# Fitting a nanobody to a DUF5615 domain-containing protein

How does a binder cover greasy side chains that lie among charged ones? This site on a DUF5615 domain-containing protein from a Chloroflexota bacterium spans a helical face, a strand and a loop, mixing leucine, valine and methionine with arginine and glutamate. Burying nonpolar groups is generally favorable, while burying a charge without a partner is costly.

Target sequence: MNIFVDENVPLQIVALLRAEGYQVEYVMRQVEDRIILENAYKQRALLITSDKDFERLVLDERKPTAGILLLRVSRTIPIRDRAKILVDVLKHRKNELQGAFTTLTEAIIDIRRPLP

Starting nanobody: QVQLQESGGGLVQAGGSLRLSCAVSGSISSIPLMDWYRQAPGKQRELVASLLDDGFTGYADSVKGRFTITRDNAKNTVYLQMNSLKPEDTAVYYCHAEDLRSFRGGVGAQYWGQGTQVTVSS

Backbone model:
């Protein structure tokens, strides 16, 4: 699984994802959200982000996606525990993430798919 | 421009220890992410250990508790202390740096060393 992570996600999470064996590309702030989304789709990569603006691009504007995971786990939770929640979802819910707009908190996972 | 040079590899018996060094040309304190990767024959390159400029570390499960990544900013060097070595640790070990503050032509500023061979005999 290829993963794009935008710069709004802590670099510590990127390091822990790579330690779990994921191929992770860290996307820098100088790139527009529309271009980030387009590039992730071209590479069939899951985009992990904390930026809500991707919701509009996918659900409202119907831009193509291989999947977006909006990371909303509370910052009061230690970074290693936040990464563990994320890795658990990546391991056990992988097929449900494909092509979906997913919001992940410490308590829930909300998976939405654009209507045909 | 950053250049990385690994040293300290060699042949060691199972249960032994080695310390790898990565000499960095340029200021190591300006690079937010320093890593060690390894590649065994016929396998893909995998992350072994990661060290951020704030001191945060990440380790592959296969090496947790046995390997320790550190840096010495005064010596511009990153180390990998490898203890309790196993034959499955046999690989070429690569030092890696990622400068996340700049892009050139859309290519991330990633730097790789040439690698150092570690061979663990049973």
């Amino acid at each position: 699984m290829n993963i794009f992570v935008d710069e709004n996600v802590p670099l510590q999470i990127v390091a822990l994802l790579r330690a779990e064996g994921y191929q992770v590309e860290y996307v820098m702030r100088q790139v527009e959200d529309r271009i980030i989304l387009e590039n992730a789709y071209k590479q069939r990569a899951l985009l992990i982000t904390s930026d809500k603006d991707f919701e509009r691009l996918v659900l409202d504007e119907r831009k193509p996606t291989a999947g977006i995971l909006l990371l909303r786990v509370s910052r009061t939770i230690p970074i290693r525990d936040r990464a563990k929640i994320l890795v658990d979802v990546l391991k056990h819910r992988k097929n449900e993430l494909q092509g979906a707009f997913t919001t992940l908190t410490e308590a829930i996972i909300d998976i939405r798919r654009p209507l045909p | 421009q950053v250049q990385l040079q690994e040293s300290g590899g060699g042949l060691v018996q199972a249960g032994g220890s080695l310390r790898l060094s990565c000499a960095v040309s340029g200021s190591i304190s300006s690079i937010p992410l320093m890593d060690w990767y390894r590649q065994a024959p016929g396998k893909q390159r995998e992350l072994v250990a990661s060290l951020l400029d704030d001191g945060f570390t990440g380790y592959a499960d296969s090496v947790k508790g046995r390997f320790t990544i550190t840096r010495d900013n005064a010596k511009n060097t990153v180390y990998l202390q490898m203890n309790s070595l196993k034959p499955e640790d046999t690989a070429v070990y690569y030092c890696h740096a990622e400068d996340l503050r700049s892009f050139r032509g859309g290519v991330g500023a990633q730097y790789w060393g040439q690698g150092t061979q570690v061979t663990v005999s049973s």

All structures and binding effects here are computed predictions, with no laboratory measurement behind them. Numbering is sequential along each chain, rather than by an antibody scheme, and CDR1 to CDR3 are the nanobody's binding loops. Every mutation is in the nanobody, and target residues are labelled as such. Each variant is made from the running best, initially the starting nanobody, and its mutations carry forward only where stated.

## S50A + L52I + E98P

In CDR2, S50 grazes target A15 and L52 rests on target L11 and Q12, while E98 in CDR3 forms a salt bridge with target R18. What happens when all three change?

Result: A large predicted loss. A50 and I52 keep similar contacts, but P98 only brushes target R18, and binder L100 leaves target M28. Proline may distort CDR3 while offering nothing in place of the salt bridge.

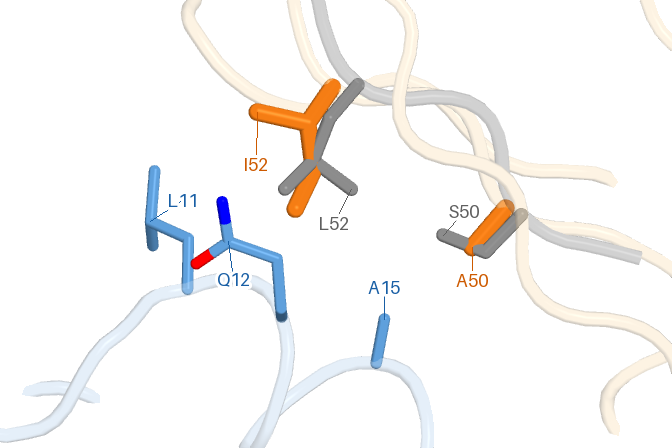
L52I and S50A beside target L11, Q12 and A15, with old side chains gray, new ones orange and target residues blue. In every panel, a dashed line is a polar contact in that particular model; only those that persist from model to model count as bonds in the text.

## L33A + F103P

L33 in CDR1 lies against target L11, and F103 in CDR3 against target M28. How do smaller residues fare?

Result: The variant scores far below the running best, and no reliable binding pose emerges. Thinner cover over target L11 may be costly in this setting, though the mutations are not separated.

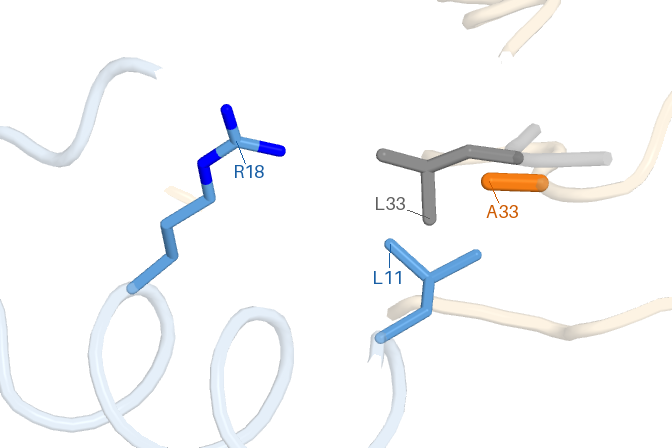
L33A near target L11 and R18.

## L33R + R101S

L33 touches target L11, whereas R101 in CDR3 has no consistent partner. What if one position gains an arginine and the other loses one?

Result: The pair is predicted to be very harmful, leaving the nanobody's placement uncertain. A long, charged side chain plausibly suits target L11 poorly.

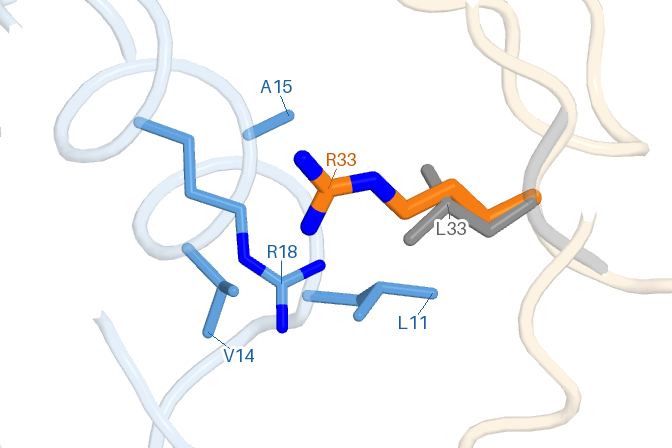
L33R, overlaid on the earlier pose, with target L11, V14, A15 and R18.

## P32I + L33V + L52F

Target L11 meets binder L33, L52 and, faintly, P32, and L52 also reaches target Q12. What does a different nonpolar trio do?

Result: It is expected to reduce affinity sharply, and the modelled complex is unreliable. Shape may matter here as well as greasiness.

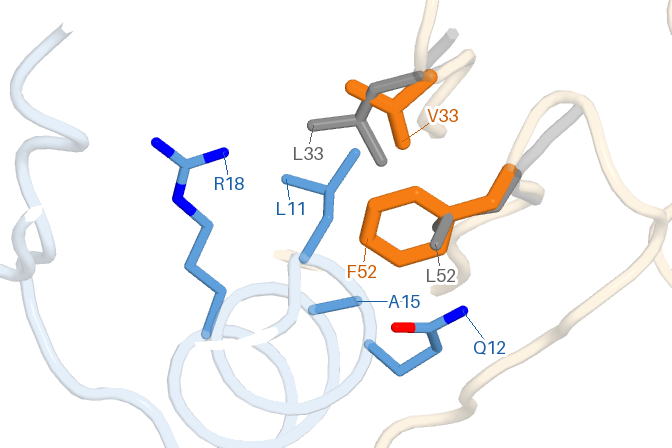
L52F and L33V, overlaid on the earlier pose, with target L11, Q12, A15 and R18.

## P32A + G58A + E98L + L100P

P32 skims target L11, and G58 in CDR2 skims target L16 and A19. E98 pairs with target R18, while L100 covers target L11, Y26 and M28. How does this combination fare?

Result: A predicted gain, and all four mutations enter the running best. A58 settles against target A15 and L16, and L98 against target L11 and Y26. A32 still only skims target L11, and P100 keeps light contact with target M28. L98 seems to take over much of L100's role, and the added packing may outweigh the lost salt bridge, but no single mutation can be credited.

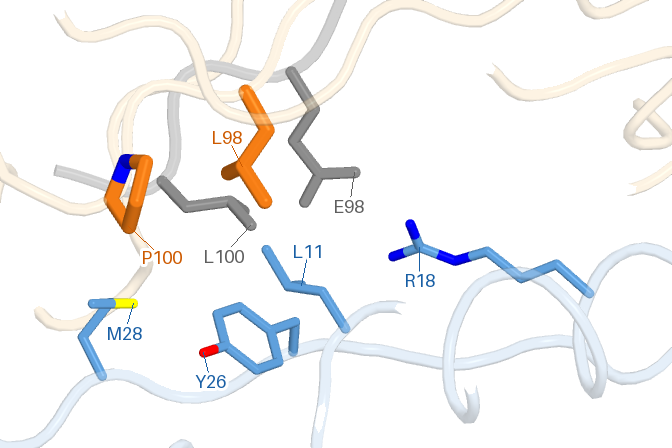
E98L and L100P with target L11, R18, Y26 and M28.

## R101S + F103P + G108A

Within CDR3, R101 lacks a steady partner, F103 now meets target M28 and Q30, and G108 grazes target M28. What follows from reshaping this loop?

Result: The variant is expected to enhance affinity and becomes the running best. S101 stays free, and P103 keeps the phenylalanine's partners. A108 makes a backbone-to-backbone hydrogen bond with target Y26 and nestles against target Y26 and M28, while binder V107 gains contact with target V27. Together, the mutations may stiffen the loop into a shape that pairs with the target strand.

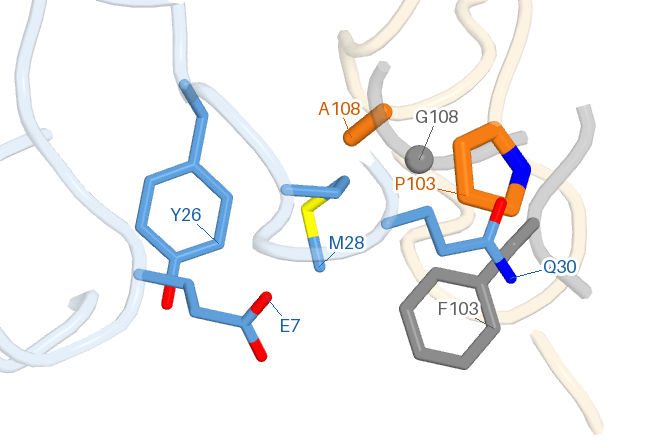
F103P and G108A with target E7, Y26, M28 and Q30.

## D35Y + D54L + Q110D

D35 in CDR1 and Q110 in CDR3 hardly reach target R18, and D54 in CDR2 hydrogen-bonds to target Q12. What does redistributing the acidic groups do?

Result: It brings a large predicted loss, with no dependable pose. Leucine's side chain cannot make that hydrogen bond, and tyrosine may crowd the helix, but the cause is unresolved.

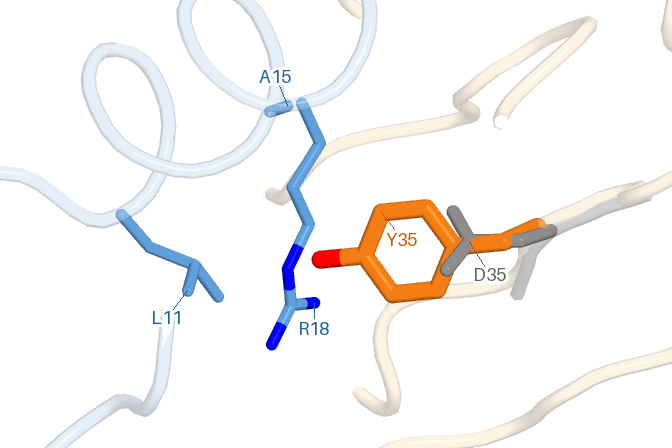
D35Y, overlaid on the earlier pose, with target L11, A15 and R18.

## L33A + Q110R

L33 still leans on target L11, and Q110 sits at the fringe of target R18. What comes of trimming one and charging the other?

Result: The pair is predicted to be helpful, and both are carried forward. A33 has no steady contact, while R110 forms a salt bridge with target E25 despite lying near the positive target R18. That bridge may outweigh the repulsion. L33A appeared earlier in a large loss, so perhaps L98, now covering target L11, makes L33 dispensable.

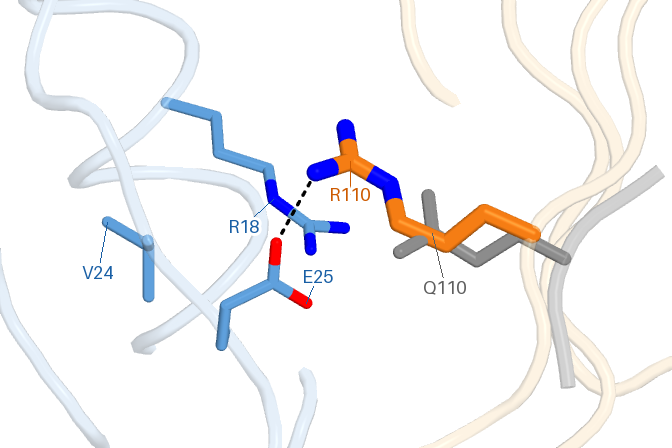
Q110R with target R18, V24 and E25.

## D54E + V107K

D54 hydrogen-bonds to target Q12, and V107 lies across target E25 and V27. Do longer side chains make a difference?

Result: They are predicted to be harmless, scoring about level with the running best, and are not kept. E54 preserves the hydrogen bond, and K107 contacts target F4 and E25, apparently an even trade.

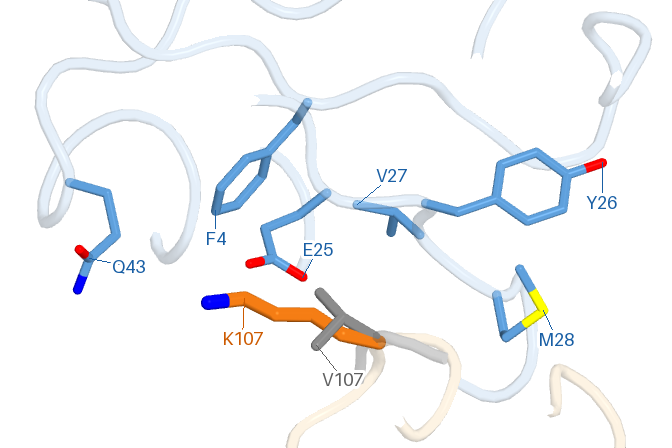
V107K with target F4, E25, Y26, V27, M28 and Q43.

## L52S + D54E

L52 covers target L11 and Q12, next to D54's hydrogen bond with target Q12. What if serine accompanies the longer acid?

Result: This scores far below the running best. S52 scarcely reaches target Q12, E54 has no steady partner, and binder V107 and A108 lose target E25 and M28, respectively. Since D54E was tolerated alongside V107K, the missing leucine is the likelier cause.

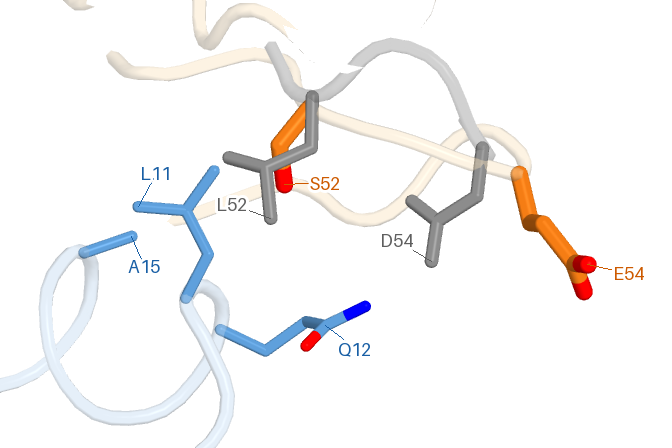
L52S and D54E with target L11, Q12 and A15.

## F56D + Y59H + G106L

In CDR2, F56 sits among target Q12, L16, I79 and R80, and Y59 brushes target A19. In CDR3, G106 shares a backbone hydrogen bond with target M28. How are replacements received?

Result: They are predicted to be very harmful, and the binding geometry becomes uncertain. Aspartate probably suits the ring's partly nonpolar niche badly, and leucine may disfavor a backbone shape that glycine allows.

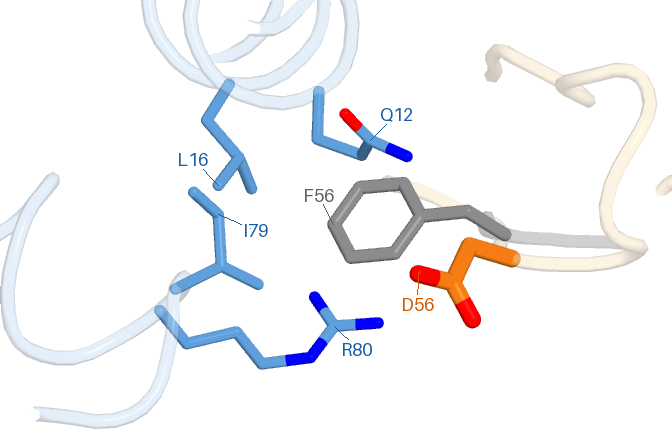
F56D, overlaid on the earlier pose, with target Q12, L16, I79 and R80.

## S50R + P103N + G105S + A108L

S50 and G105 lightly touch target A15 and N39, respectively. P103 meets target M28 and Q30, and A108 holds target Y26 and M28. What do these mostly larger residues do?

Result: Affinity is expected to fall steeply, and the nanobody cannot be placed with confidence. Crowding at position 50 or 108 is possible, but no contacts confirm it.

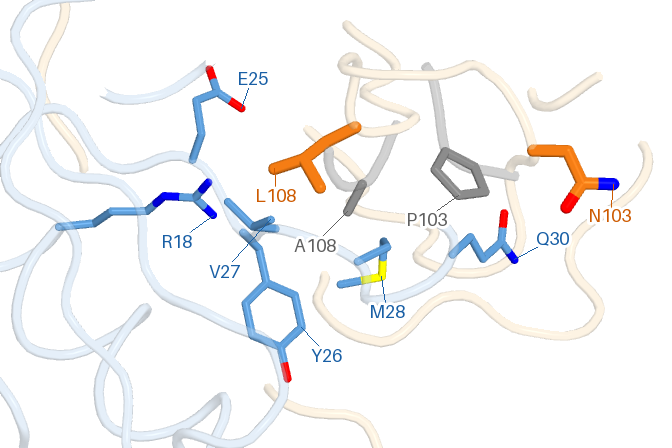
A108L and P103N, overlaid on the earlier pose, with target R18, E25, Y26, V27, M28 and Q30.

## L98I + A108G

L98 contacts target L11, while A108 bonds to the backbone of target Y26 and rests on target Y26 and M28. What is the effect of moving one methyl group and removing another?

Result: A predicted loss. I98 still reaches target L11, but G108 disengages, binder P100 and P103 lose target M28, and P103 also loses target Q30. The pattern suggests that glycine loosens CDR3, although isoleucine may contribute.

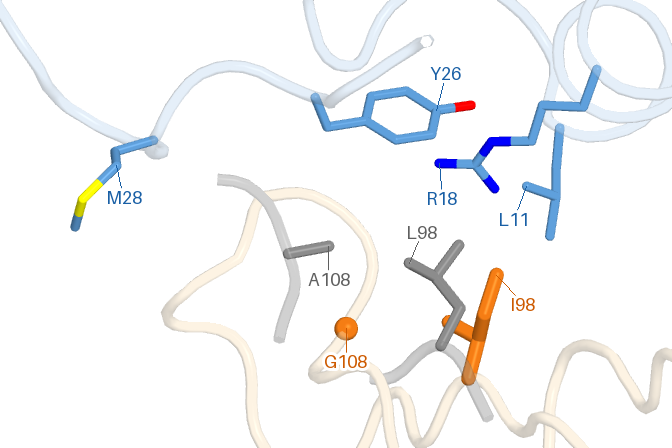
L98I and A108G with target L11, R18, Y26 and M28.

## D54Y + F56G + Y59H + G106A

D54 and G106 hydrogen-bond to target Q12 and M28, respectively. F56 occupies the niche by target L16 and I79, and Y59 grazes target A19. What if the aromatic ring sits at 54 instead of 56, alongside the other changes?

Result: The variant scores far below the running best, without a trustworthy pose. Emptying the niche and removing the aspartate are both plausible causes.

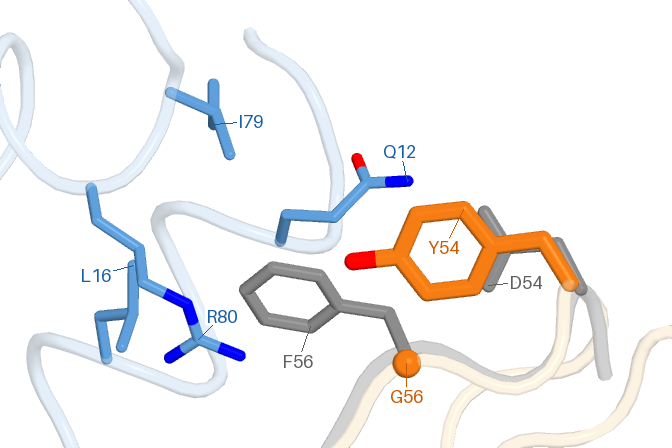
F56G and D54Y, overlaid on the earlier pose, with target Q12, L16, I79 and R80.

## P103F + V107R + A108P + R110H

P103 touches target M28 and Q30, V107 touches target E25 and V27, A108 bonds to target Y26, and R110 pairs with target E25. How does this version of CDR3 compare?

Result: It is expected to reduce affinity. F103 keeps the same partners, R107 takes over the salt bridge, and H110 only skims target R18. P108 still lies against target Y26 and M28 but lacks the backbone hydrogen bond. Proline has no amide hydrogen to donate, which may explain part of the loss.

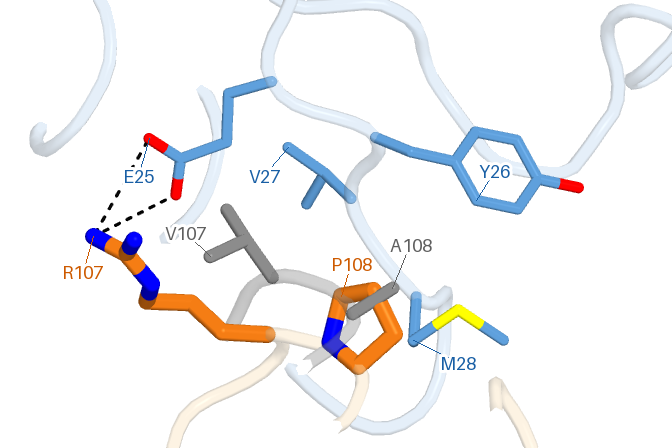
V107R and A108P with target E25, Y26, V27 and M28.

## S50Y + D54N

S50 just reaches target A15, and D54 bonds to target Q12. What happens with a ring at one and a neutral amide at the other?

Result: The predicted loss is large, and the docking is unclear. Asparagine can still hydrogen-bond, so tyrosine's bulk is a reasonable suspect, though the lost charge could matter too.

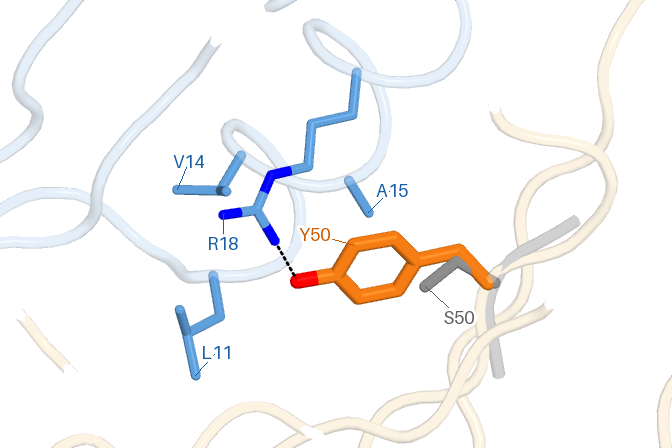
S50Y with target L11, V14, A15 and R18.

## F56Y + Y59S + A108I + R110V

F56 fills the niche by target L16 and I79, Y59 skirts target A19, A108 bonds to target Y26, and R110 bridges to target E25. How do changes across both loops fare?

Result: They are predicted to be very harmful, yielding no convincing arrangement. Valine cannot form the salt bridge, and the additions at 56 and 108 may not fit.

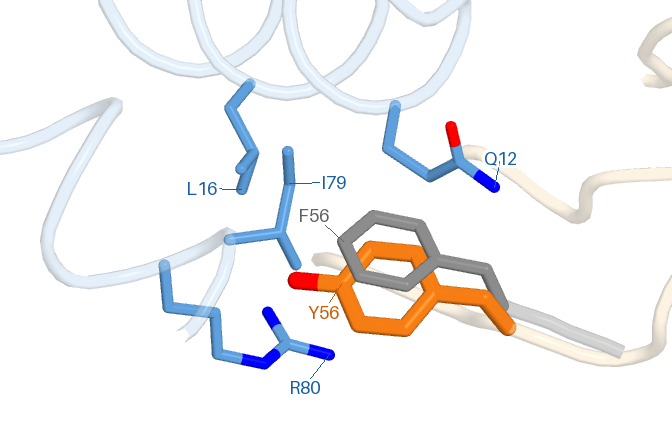
F56Y, overlaid on the earlier pose, with target Q12, L16, I79 and R80.

## F56S + T57R + Y59R + P100A

F56 and the backbone of T57 both engage target R80, Y59 lightly meets target A19, and P100 rests on target M28. What does this more polar, more positive variant do?

Result: It is expected to reduce affinity greatly, and its pose is in doubt. Losing the ring while adding positive charge near target R80 could be responsible.

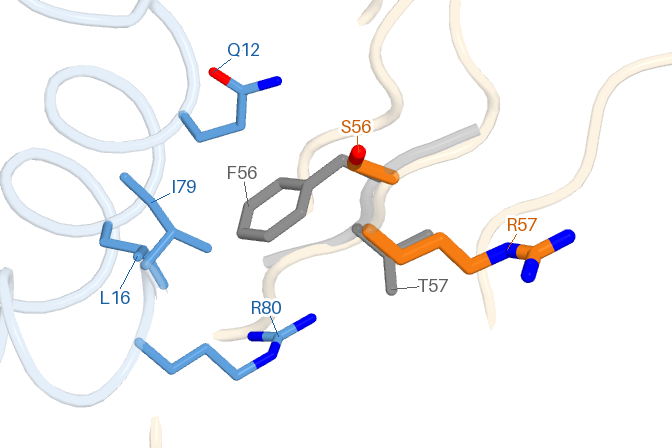
F56S and T57R, overlaid on the earlier pose, with target Q12, L16, I79 and R80.

## P100M + P103L + V107S

Both prolines contact target M28, P103 also meets target Q30, and V107 covers target E25 and V27. How does CDR3 respond to more flexible residues?

Result: With a large predicted loss. M100 shifts to target Y26, L103 moves to target E7, and S107 finds no steady partner. The backbone hydrogen bonds of binder G106 and A108 disappear, as does A108's packing against target Y26. The replaced residues probably help align the loop with the strand.

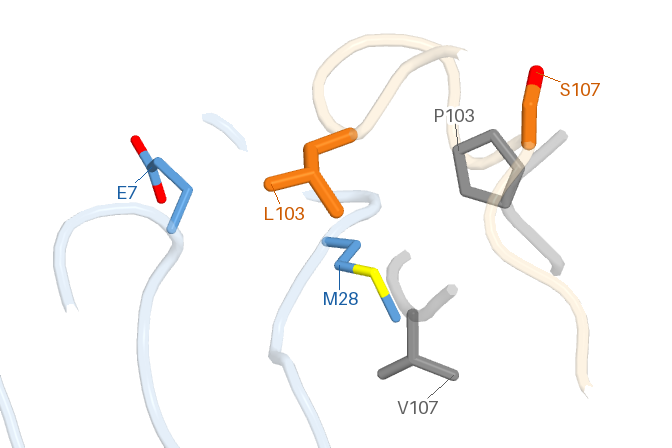
P103L and V107S with target E7 and M28, the old binder overlaid on the new pose.

## What does this target want from a binder?

The overall best design carries P32A + L33A + G58A + E98L + L100P + R101S + F103P + G108A + Q110R. It scores far above the start, and its interface is predicted with confidence.

Final sequence: QVQLQESGGGLVQAGGSLRLSCAVSGSISSIAAMDWYRQAPGKQRELVASLLDDGFTAYADSVKGRFTITRDNAKNTVYLQMNSLKPEDTAVYYCHALDPSSPRGGVAARYWGQGTQVTVSS

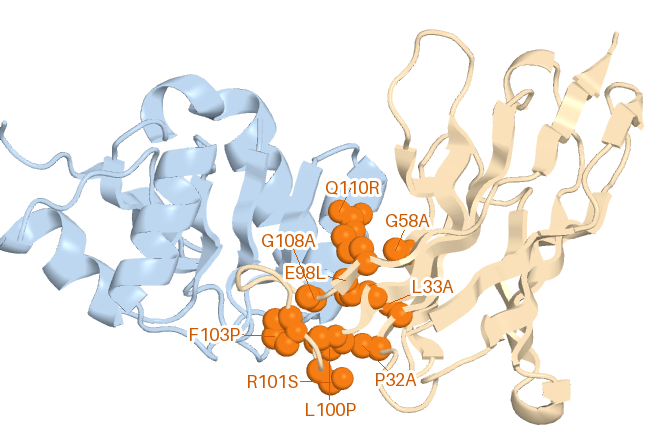
The final complex, with the target pale blue, the binder pale orange and side chains that differ from the start as orange spheres.

On the helical face, the predictions favor well-fitted nonpolar side chains: leucines at binder positions 52 and 98 over target L11, phenylalanine at 56 beside target L16 and I79, and alanine at 58 against target A15 and L16. An acidic residue at 54 supplies a hydrogen bond to target Q12. Framework L47 rests on target R18 and A19, and binder D61 lies near the like-charged target E20, but neither is varied.

Along the strand and loop, the predictions favor a firmly shaped CDR3. Prolines at 100 and 103 meet target M28, while glycine at 106 and alanine at 108 pair with the backbone of target M28 and Y26. Position 107 accepts valine or lysine, and arginine at 110 complements target E25.

The predictions argue against bulk at 50, a small polar residue at 52, replacing F56, and glycine, proline or large side chains at 108. These preferences are inferred from mutations made in combination, and as L33A shows, the same mutation can appear in a predicted loss or a predicted gain depending on the residues around it.